# Redesigning a nanobody against an anti-sigma factor antagonist

The nanobody covered a surface formed by two helical stretches and their neighbouring loops on an anti-sigma factor antagonist from Pseudonocardiaceae. In the starting complex, CDR3 lay along the first helix, CDR1 and CDR2 met the second, and framework residues rested against the loops. The patch mixed small and aliphatic side chains with polar groups available for hydrogen bonding.

Target sequence: MTEHTTGRVTTTELDDGLLLVHVSGSLDAASHRPVAAELNALFERRPPSMVLDLREVDFMGSAGIALLINAKHRAGRLGTPFAVVADSRSVLRPLQISQVDGALPVHPTVDAAVAAVRLVST

Starting nanobody: QVQLVETGGGLVQPGGSLKLSCAASGSTSGIRLLGWYRQAPGKQRELVATMNRRGDILSEDSVKGRFTISRDNAKNTVYLQMNSLKPEDTAVYYCNALVVLGVAEAYWGQGTQVTVSS

Predicted complex (target, then binder):
């Protein structure tokens, strides 16, 4: 029996207070809930900007897509510059087919995403 | 609100075929994805295949070539044609809709049992 990995979050705070949020595991019906809870808690800290790194996510279903859309909307309501890092088919393909790619600021590298949110923050 | 009703599950022998249907009703204008997930005993629910309004498809590699998803946009109905069924395809199959109207929400049907057994 193969273990199905629940989504995990680790956070790195950069020198200007930017939160770099690393997500791993799967984002699906049950497995997305711990990630959603952690993201809500991080937004409540009111960081100057946030980058969500999805490079270690190995599966994303419709609940995971909804989580990302809602995180972007929350960032918008809070005035928090927000970007997403993704470079795998496990994440990029679901985002493309859901036709939300124009609404999510997706970058292929952490450096590009960080640069983008720092530019908006200034 | 979106309501999803699945039909077409059943018992079939290995190598057999089934066709599942899912009719979506209610506030269907925001549906971005409509498709199928499955959950085998003791496992997490997983994507089988889903389709956007343009007909673009995302499907699990293990079912490619055997399962075909199709959609009737006028009826807001999605179909899953399952061929060459294997015992490992045994699961409850759930219809799923991703709805985006500003915020996003996933909706699920009640599920239909597919059993592949000798």

All structures and changes in binding described here were predicted by computer, and none was measured at the bench. Residues are numbered sequentially along each chain, without an antibody numbering scheme. Each round tested a substitution on the incumbent, the best design up to that point.

1. L58I, in CDR2, came out ahead of the starting design in the prediction and became the incumbent. Leu58 had rested against the target's Arg93, Pro94 and Ile97, and isoleucine covered the same patch with its branch point closer to the backbone. Elsewhere, framework Tyr37 gained a hydrogen bond and close contact with the target's Asp28. The benefit may have come from the local fit or from a small change in how the nanobody was seated.

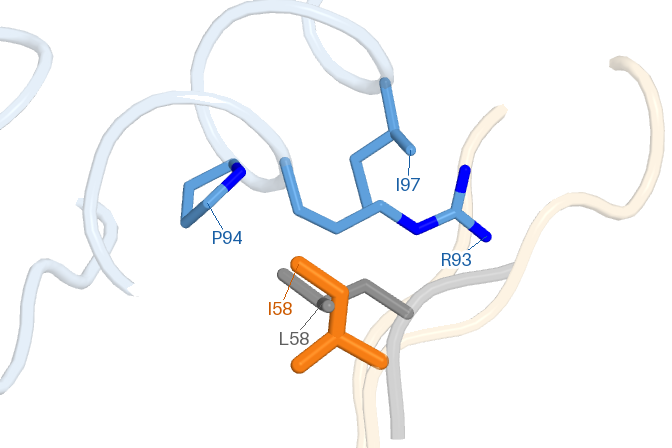
L58I is shown with the old side chain in gray, the new one in orange, and target residues Arg93, Pro94 and Ile97 in blue. These views use one predicted model apiece and draw its polar contacts as dashes; the description keeps to bonds found in a majority of the models.

2. R32T, in CDR1, fell behind in the prediction. Arg32 had lain against the target's Ser98 and hydrogen-bonded to the backbone of Ser98 and Gln99, whereas threonine only grazed Ser98. Backbone carbonyls near the end of a helix are good partners for arginine, and threonine was probably too short to reach them. A new contact between the binder's Arg54 and the target's Gln99 did not make up the difference.

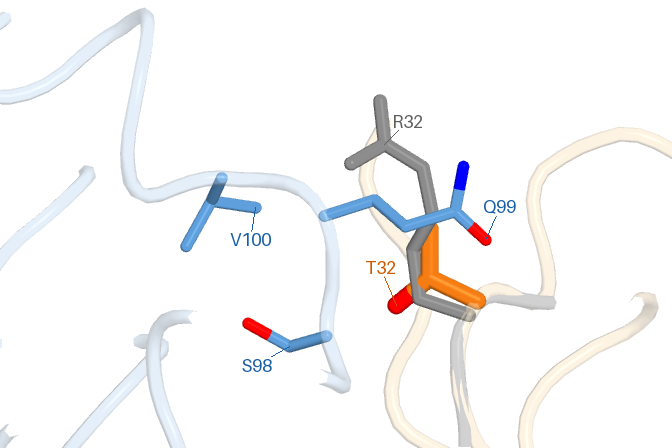
R32T is shown beside target residues Ser98, Gln99 and Val100.

3. With T50N, in CDR2, the design came out behind the incumbent. Thr50 had only brushed the target's Ile97, and asparagine made similarly faint contact with Ile97 and Ser62. The binder's Tyr37, meanwhile, lost its hydrogen bond and packing with the target's Asp28. The larger amide found no hydrogen-bond partner on the target and may have disturbed the seating of the framework.

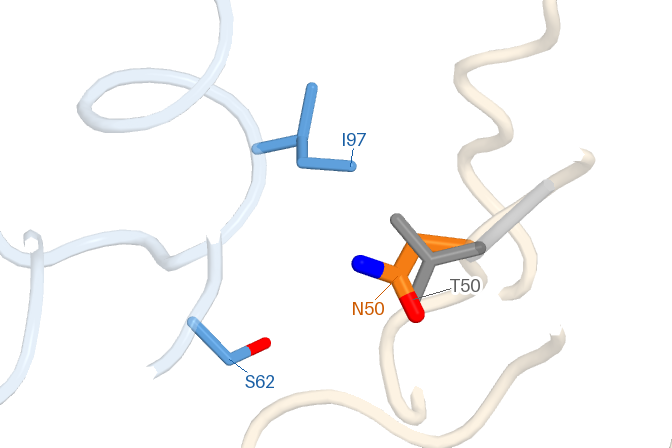
T50N appears with target residues Ser62 and Ile97.

4. E105Y, in CDR3, finished level in the prediction, so the incumbent stayed. Glutamate and tyrosine each made only glancing contact with the target's Ala66. That an acid could be exchanged for an aromatic ring to so little effect suggested that this side chain lay outside the working interface.

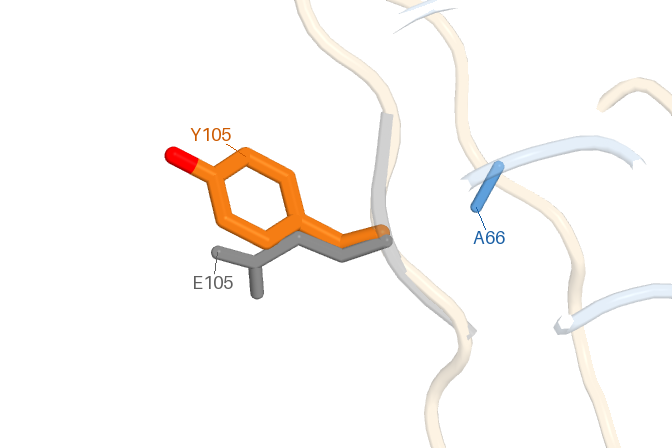
E105Y is drawn next to the target's Ala66.

5. The prediction put L33I, in CDR1, behind the incumbent. Leu33 had leaned on both Ile97 and Ser98 of the target, while isoleucine kept only Ser98. The two side chains are equal in size and similarly hydrophobic, so shape was the likely cause: branching nearer the backbone seemed to draw the residue away from Ile97.

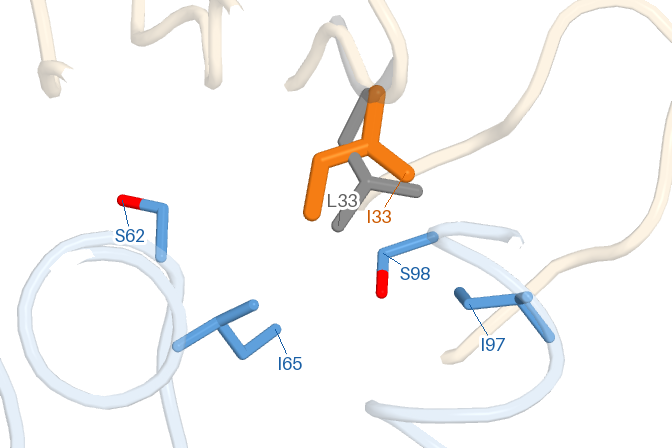
L33I is shown among target residues Ser62, Ile65, Ile97 and Ser98.

6. N52G, in CDR2, came out ahead and was carried forward with Ile58. Asn52 had hydrogen-bonded to the backbone of the target's Ile97, which glycine hardly reached, and framework Gln44 picked up a contact with the target's His4. The local contacts did not explain the gain. Glycine may have let the loop settle in a way that was worth more than the lost bond.

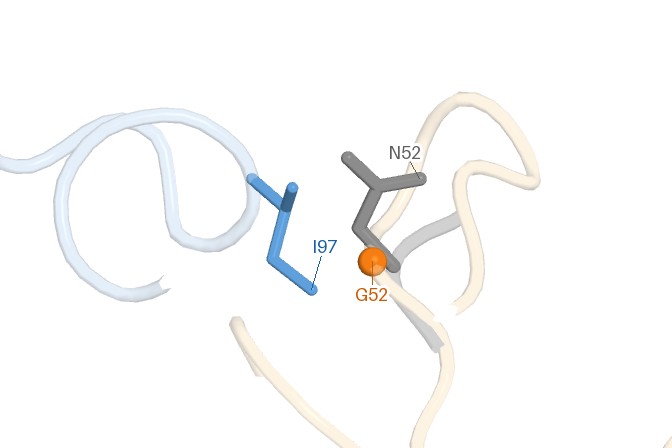
N52G is seen beside the target's Ile97.

7. I58Y, in CDR2, ended behind in the prediction. Like isoleucine, tyrosine lay against the target's Arg93, Pro94 and Ile97, but the neighbouring binder residue, Ile57, lost its backbone hydrogen bond to Arg93. Making room for the ring plausibly displaced the binder's main chain, a cost the smaller leucine and isoleucine had avoided.

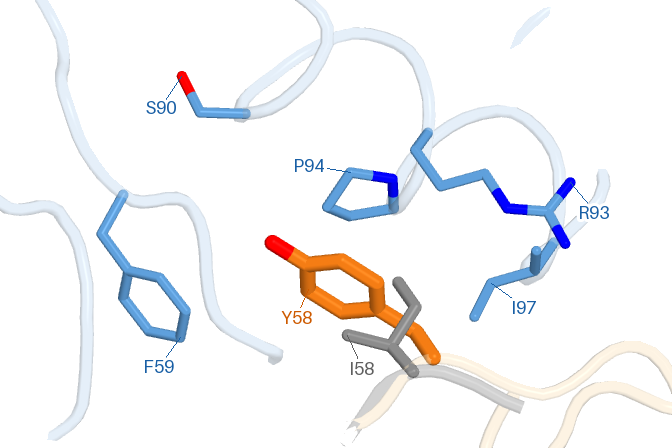
I58Y appears with target residues Phe59, Ser90, Arg93, Pro94 and Ile97.

8. L98S, in CDR3, came out far behind the incumbent. Leu98 had nestled against Ser62, Ile65 and Ala66 on the target's first helix. The variant could not be placed reliably on the target, so nothing could be said of serine's contacts. Replacing leucine with a small polar group presumably removed hydrophobic packing from the middle of the interface.

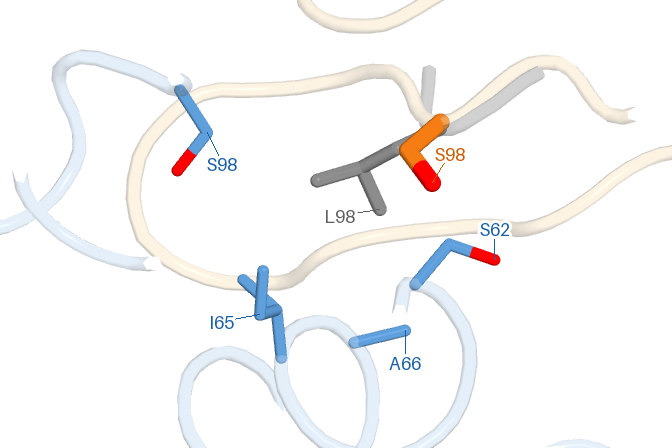
The L98S variant is laid onto the earlier design's pose, with target residues Ser62, Ile65, Ala66 and Ser98.

9. N96T, in CDR3, trailed the incumbent in the prediction. Asn96 had hydrogen-bonded to the target's Ser62, whereas threonine made no lasting contact with the target. Framework Tyr37 also lost its bond to the backbone of that serine. The amide thus appeared to support a small polar network around Ser62 that the shorter threonine could not maintain.

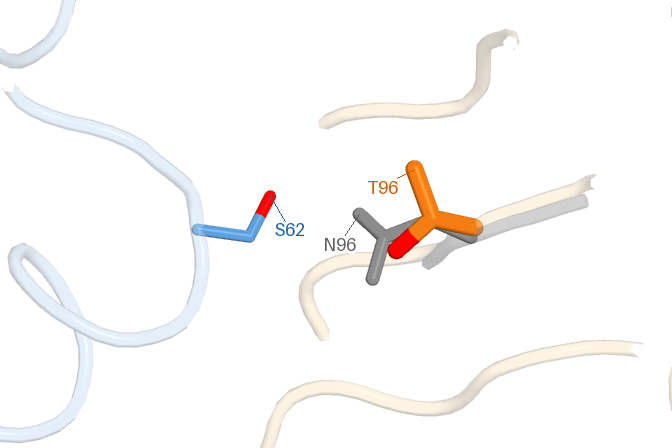
N96T is drawn with the target's Ser62.

10. R53E, in CDR2, came out about even and was not kept. Arginine and glutamate alike only skimmed the target's Ile97 and Gln99. Neither of those residues is charged, which may be why reversing the charge at this peripheral position mattered so little.

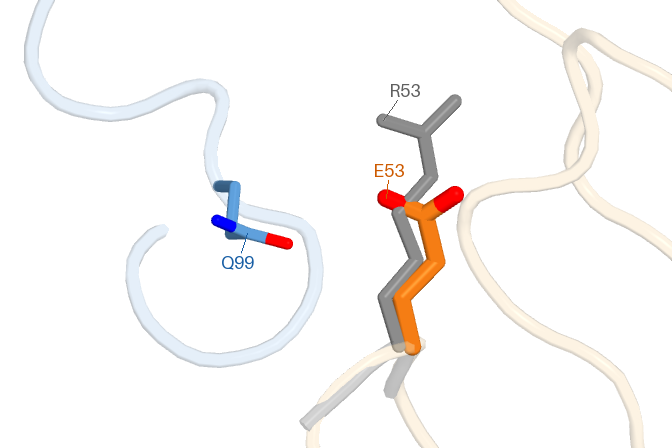
R53E is shown near the target's Gln99.

11. The prediction left L98Y, in CDR3, far behind. Leucine had fitted against the target's Ser62, Ile65 and Ala66, but with tyrosine no trustworthy arrangement of the complex emerged. The long, rigid ring and its hydroxyl may have been more than the space could hold. Taken with serine, this suggested that the site needed a nonpolar side chain of a particular size.

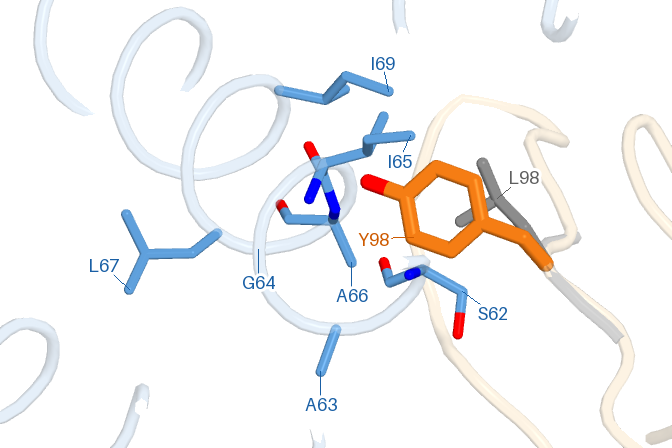
The L98Y variant is superposed on the earlier design's pose, with target residues Ser62 through Leu67 and Ile69.

12. A104T, in CDR3, came out far behind in the prediction. Threonine kept alanine's contacts with the target's Ala66 and Ile69, along with its backbone hydrogen bond to Asn70. The only loss was between the binder's Gln44 and the target's His4, so the contacts did little to explain so large a drop. One possibility was that a branched, polar side chain sat poorly where the loop ran close to the helix.

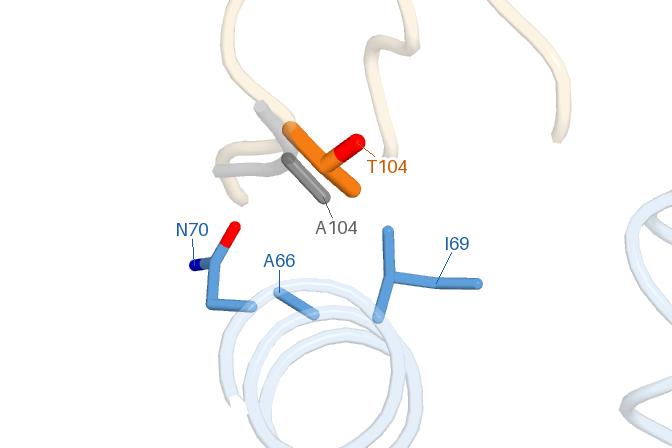
A104T is seen with target residues Ala66, Ile69 and Asn70.

13. A106V, in CDR3, moved ahead in the prediction and joined Ile58 and Gly52 in the incumbent. Alanine had touched the target's Ser62 and Ala63, while valine bore on Ser62 alone. The binder's Leu33 traded the target's Ile97 for Ser62, and binder Val103 came to rest against target His73. Contacts from the binder's Gln44 to His4 and from its Ile58 to Arg93 dropped away. The added bulk may have reseated CDR3 along the first helix, although no single contact accounted for the gain.

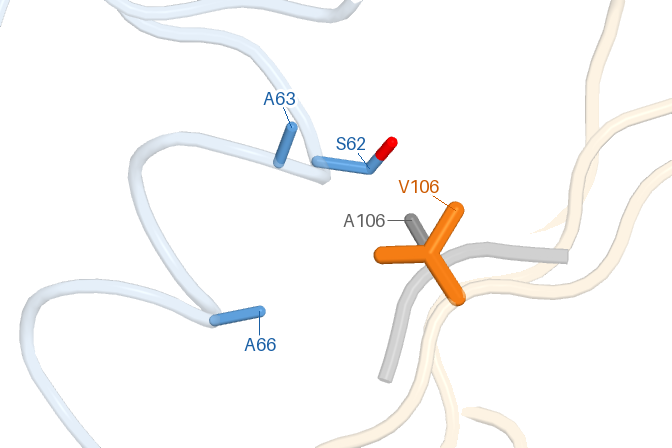
A106V appears beside target residues Ser62, Ala63 and Ala66.

14. G102N, in CDR3, drew level with the incumbent and was set aside. Gly102 had used its backbone to hydrogen-bond to the target's His73, and asparagine also formed a hydrogen bond with that histidine. One polar link apparently stood in for another, with room for the side chain but no net benefit.

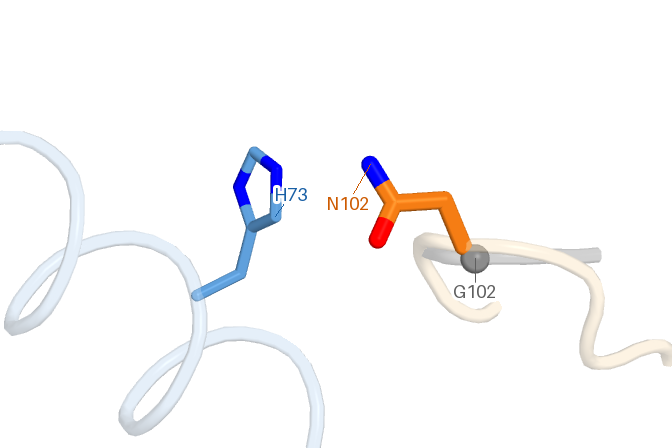
G102N is drawn next to the target's His73.

15. With A104Q, in CDR3, the design fell far behind. Ala104 had tucked against the target's Ala66 and Ile69 while its backbone bonded to Asn70, and the glutamine variant gave no dependable model of the complex. Together with threonine, this pointed to a space suited to little more than a methyl group. Both replacements were also more polar, so size and polarity could not be separated.

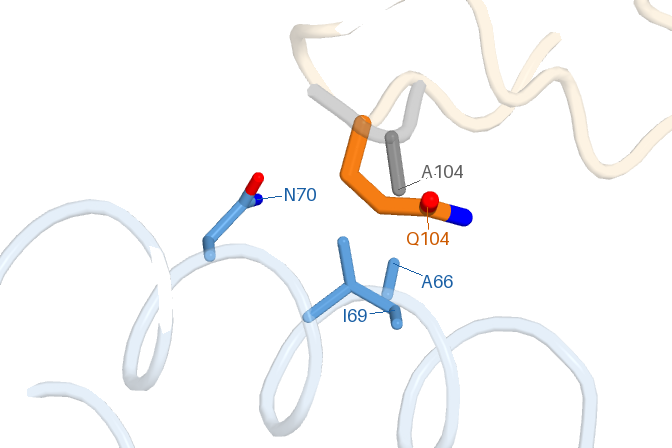
A104Q is shown with target residues Ala66, Ile69 and Asn70.

16. L98N, in CDR3, finished far behind in the prediction. Asparagine lay against the target's Ser62 and hydrogen-bonded to its backbone, but gave up leucine's contacts with Ile65 and Ala66. Further along CDR3, Val100 and Val103 lost the target's Ile69 and His73, respectively. The binder's Leu33 switched from Ser62 back to Ile97, and its Ile58 regained Arg93. Asparagine is close to leucine in size, so polarity was the likely problem, and the new bond did not repay the lost packing.

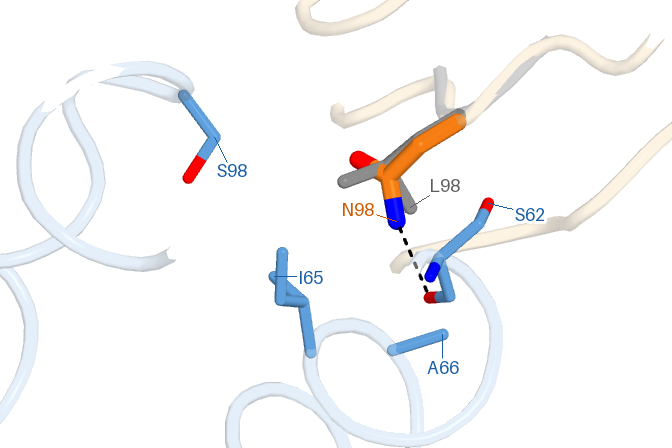
L98N is seen among target residues Ser62, Ile65, Ala66 and Ser98.

17. I57Q, in CDR2, made no real difference to the prediction, and the incumbent stood. Both residues hydrogen-bonded to the target's Arg93 through their backbone, which probably explained the tolerance. Here too the binder's Leu33 moved from Ser62 to Ile97 and its Ile58 regained Arg93, suggesting that those shifts counted for little by themselves.

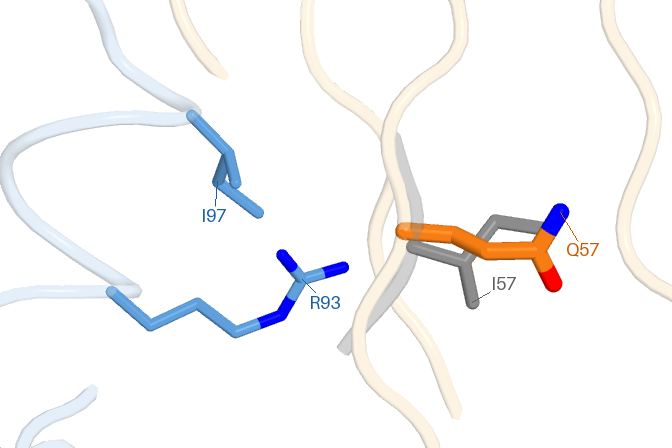
I57Q appears with target residues Arg93 and Ile97.

18. V103L, in CDR3, came out level and was not carried forward. Valine had rested on the target's His73, and the longer leucine reached Asn70 as well. The extra contact brought no predicted advantage, perhaps because a hydrocarbon gains little from covering a polar amide.

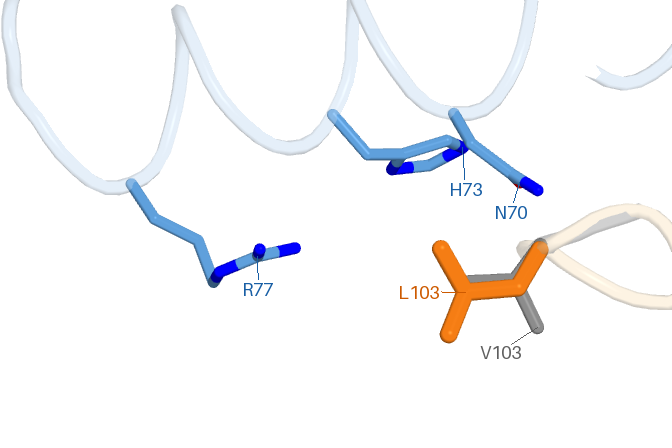
V103L is drawn beside target residues Asn70, His73 and Arg77.

19. L98T, in CDR3, came out behind in the prediction. Threonine hydrogen-bonded to the target's Ser62 but lost leucine's hold on Ile65 and Ala66. The binder's Val100 parted from the target's Ile69, and framework Trp108 from its Ala29, while binder residues Leu33 and Ile58 shifted as in round 17. Threonine's methyl group may have made the penalty milder than those for serine, asparagine and tyrosine, but none of them seemed able to replace leucine's nonpolar fit.

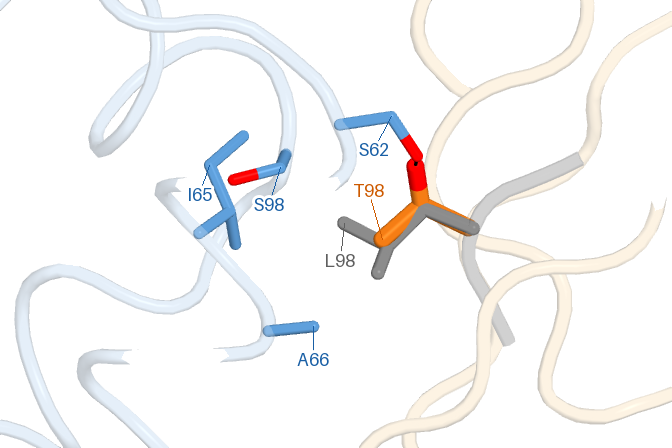
L98T is shown with target residues Ser62, Ile65, Ala66 and Ser98.

The best design overall was the incumbent from round 13, N52G/L58I/A106V. It came out far ahead of the starting nanobody in the prediction, and its interface was modelled with confidence.

Final nanobody: QVQLVETGGGLVQPGGSLKLSCAASGSTSGIRLLGWYRQAPGKQRELVATMGRRGDIISEDSVKGRFTISRDNAKNTVYLQMNSLKPEDTAVYYCNALVVLGVAEVYWGQGTQVTVSS

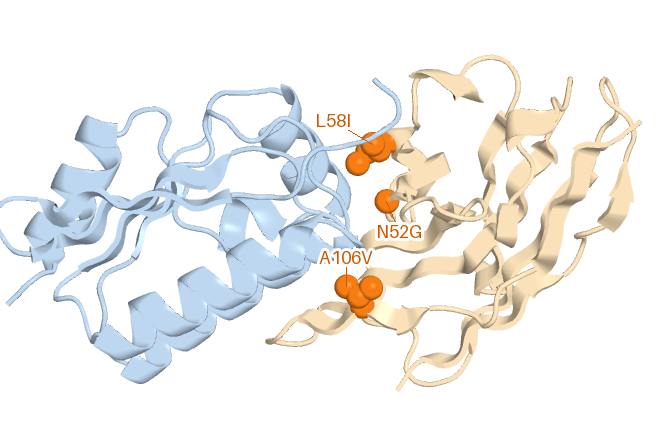
The whole final complex is shown with the target in pale blue, the binder in pale orange, and the side chains changed by N52G/L58I/A106V as orange spheres.

Above all, the predictions favored a close, nonpolar fit between CDR3 and the target's first helix. The binder's Leu98, over Ile65 and Ala66, and its Ala104, over Ala66 and Ile69, were the most sensitive positions tested. The first called for a medium aliphatic side chain and the second for a very small one, while position 106 did better with valine than alanine. The target's Ser62 was best served by hydrogen bonds from the binder's Asn96 and Tyr37.

Along the second helix, the predictions favored a binder with a long hydrogen-bond donor at Arg32, leucine at 33, glycine at 52, and isoleucine at 58 against the target's Pro94 and Ile97. Binder positions 53, 57, 102, 103 and 105 each tolerated the one substitution tried, without gain. The changes to avoid were polar or oversized side chains at 98 and 104, threonine at 32 or 96, asparagine at 50, isoleucine at 33 and tyrosine at 58. At the centre of this surface, a new hydrogen bond was predicted to be a poor trade for well-fitted hydrophobic packing.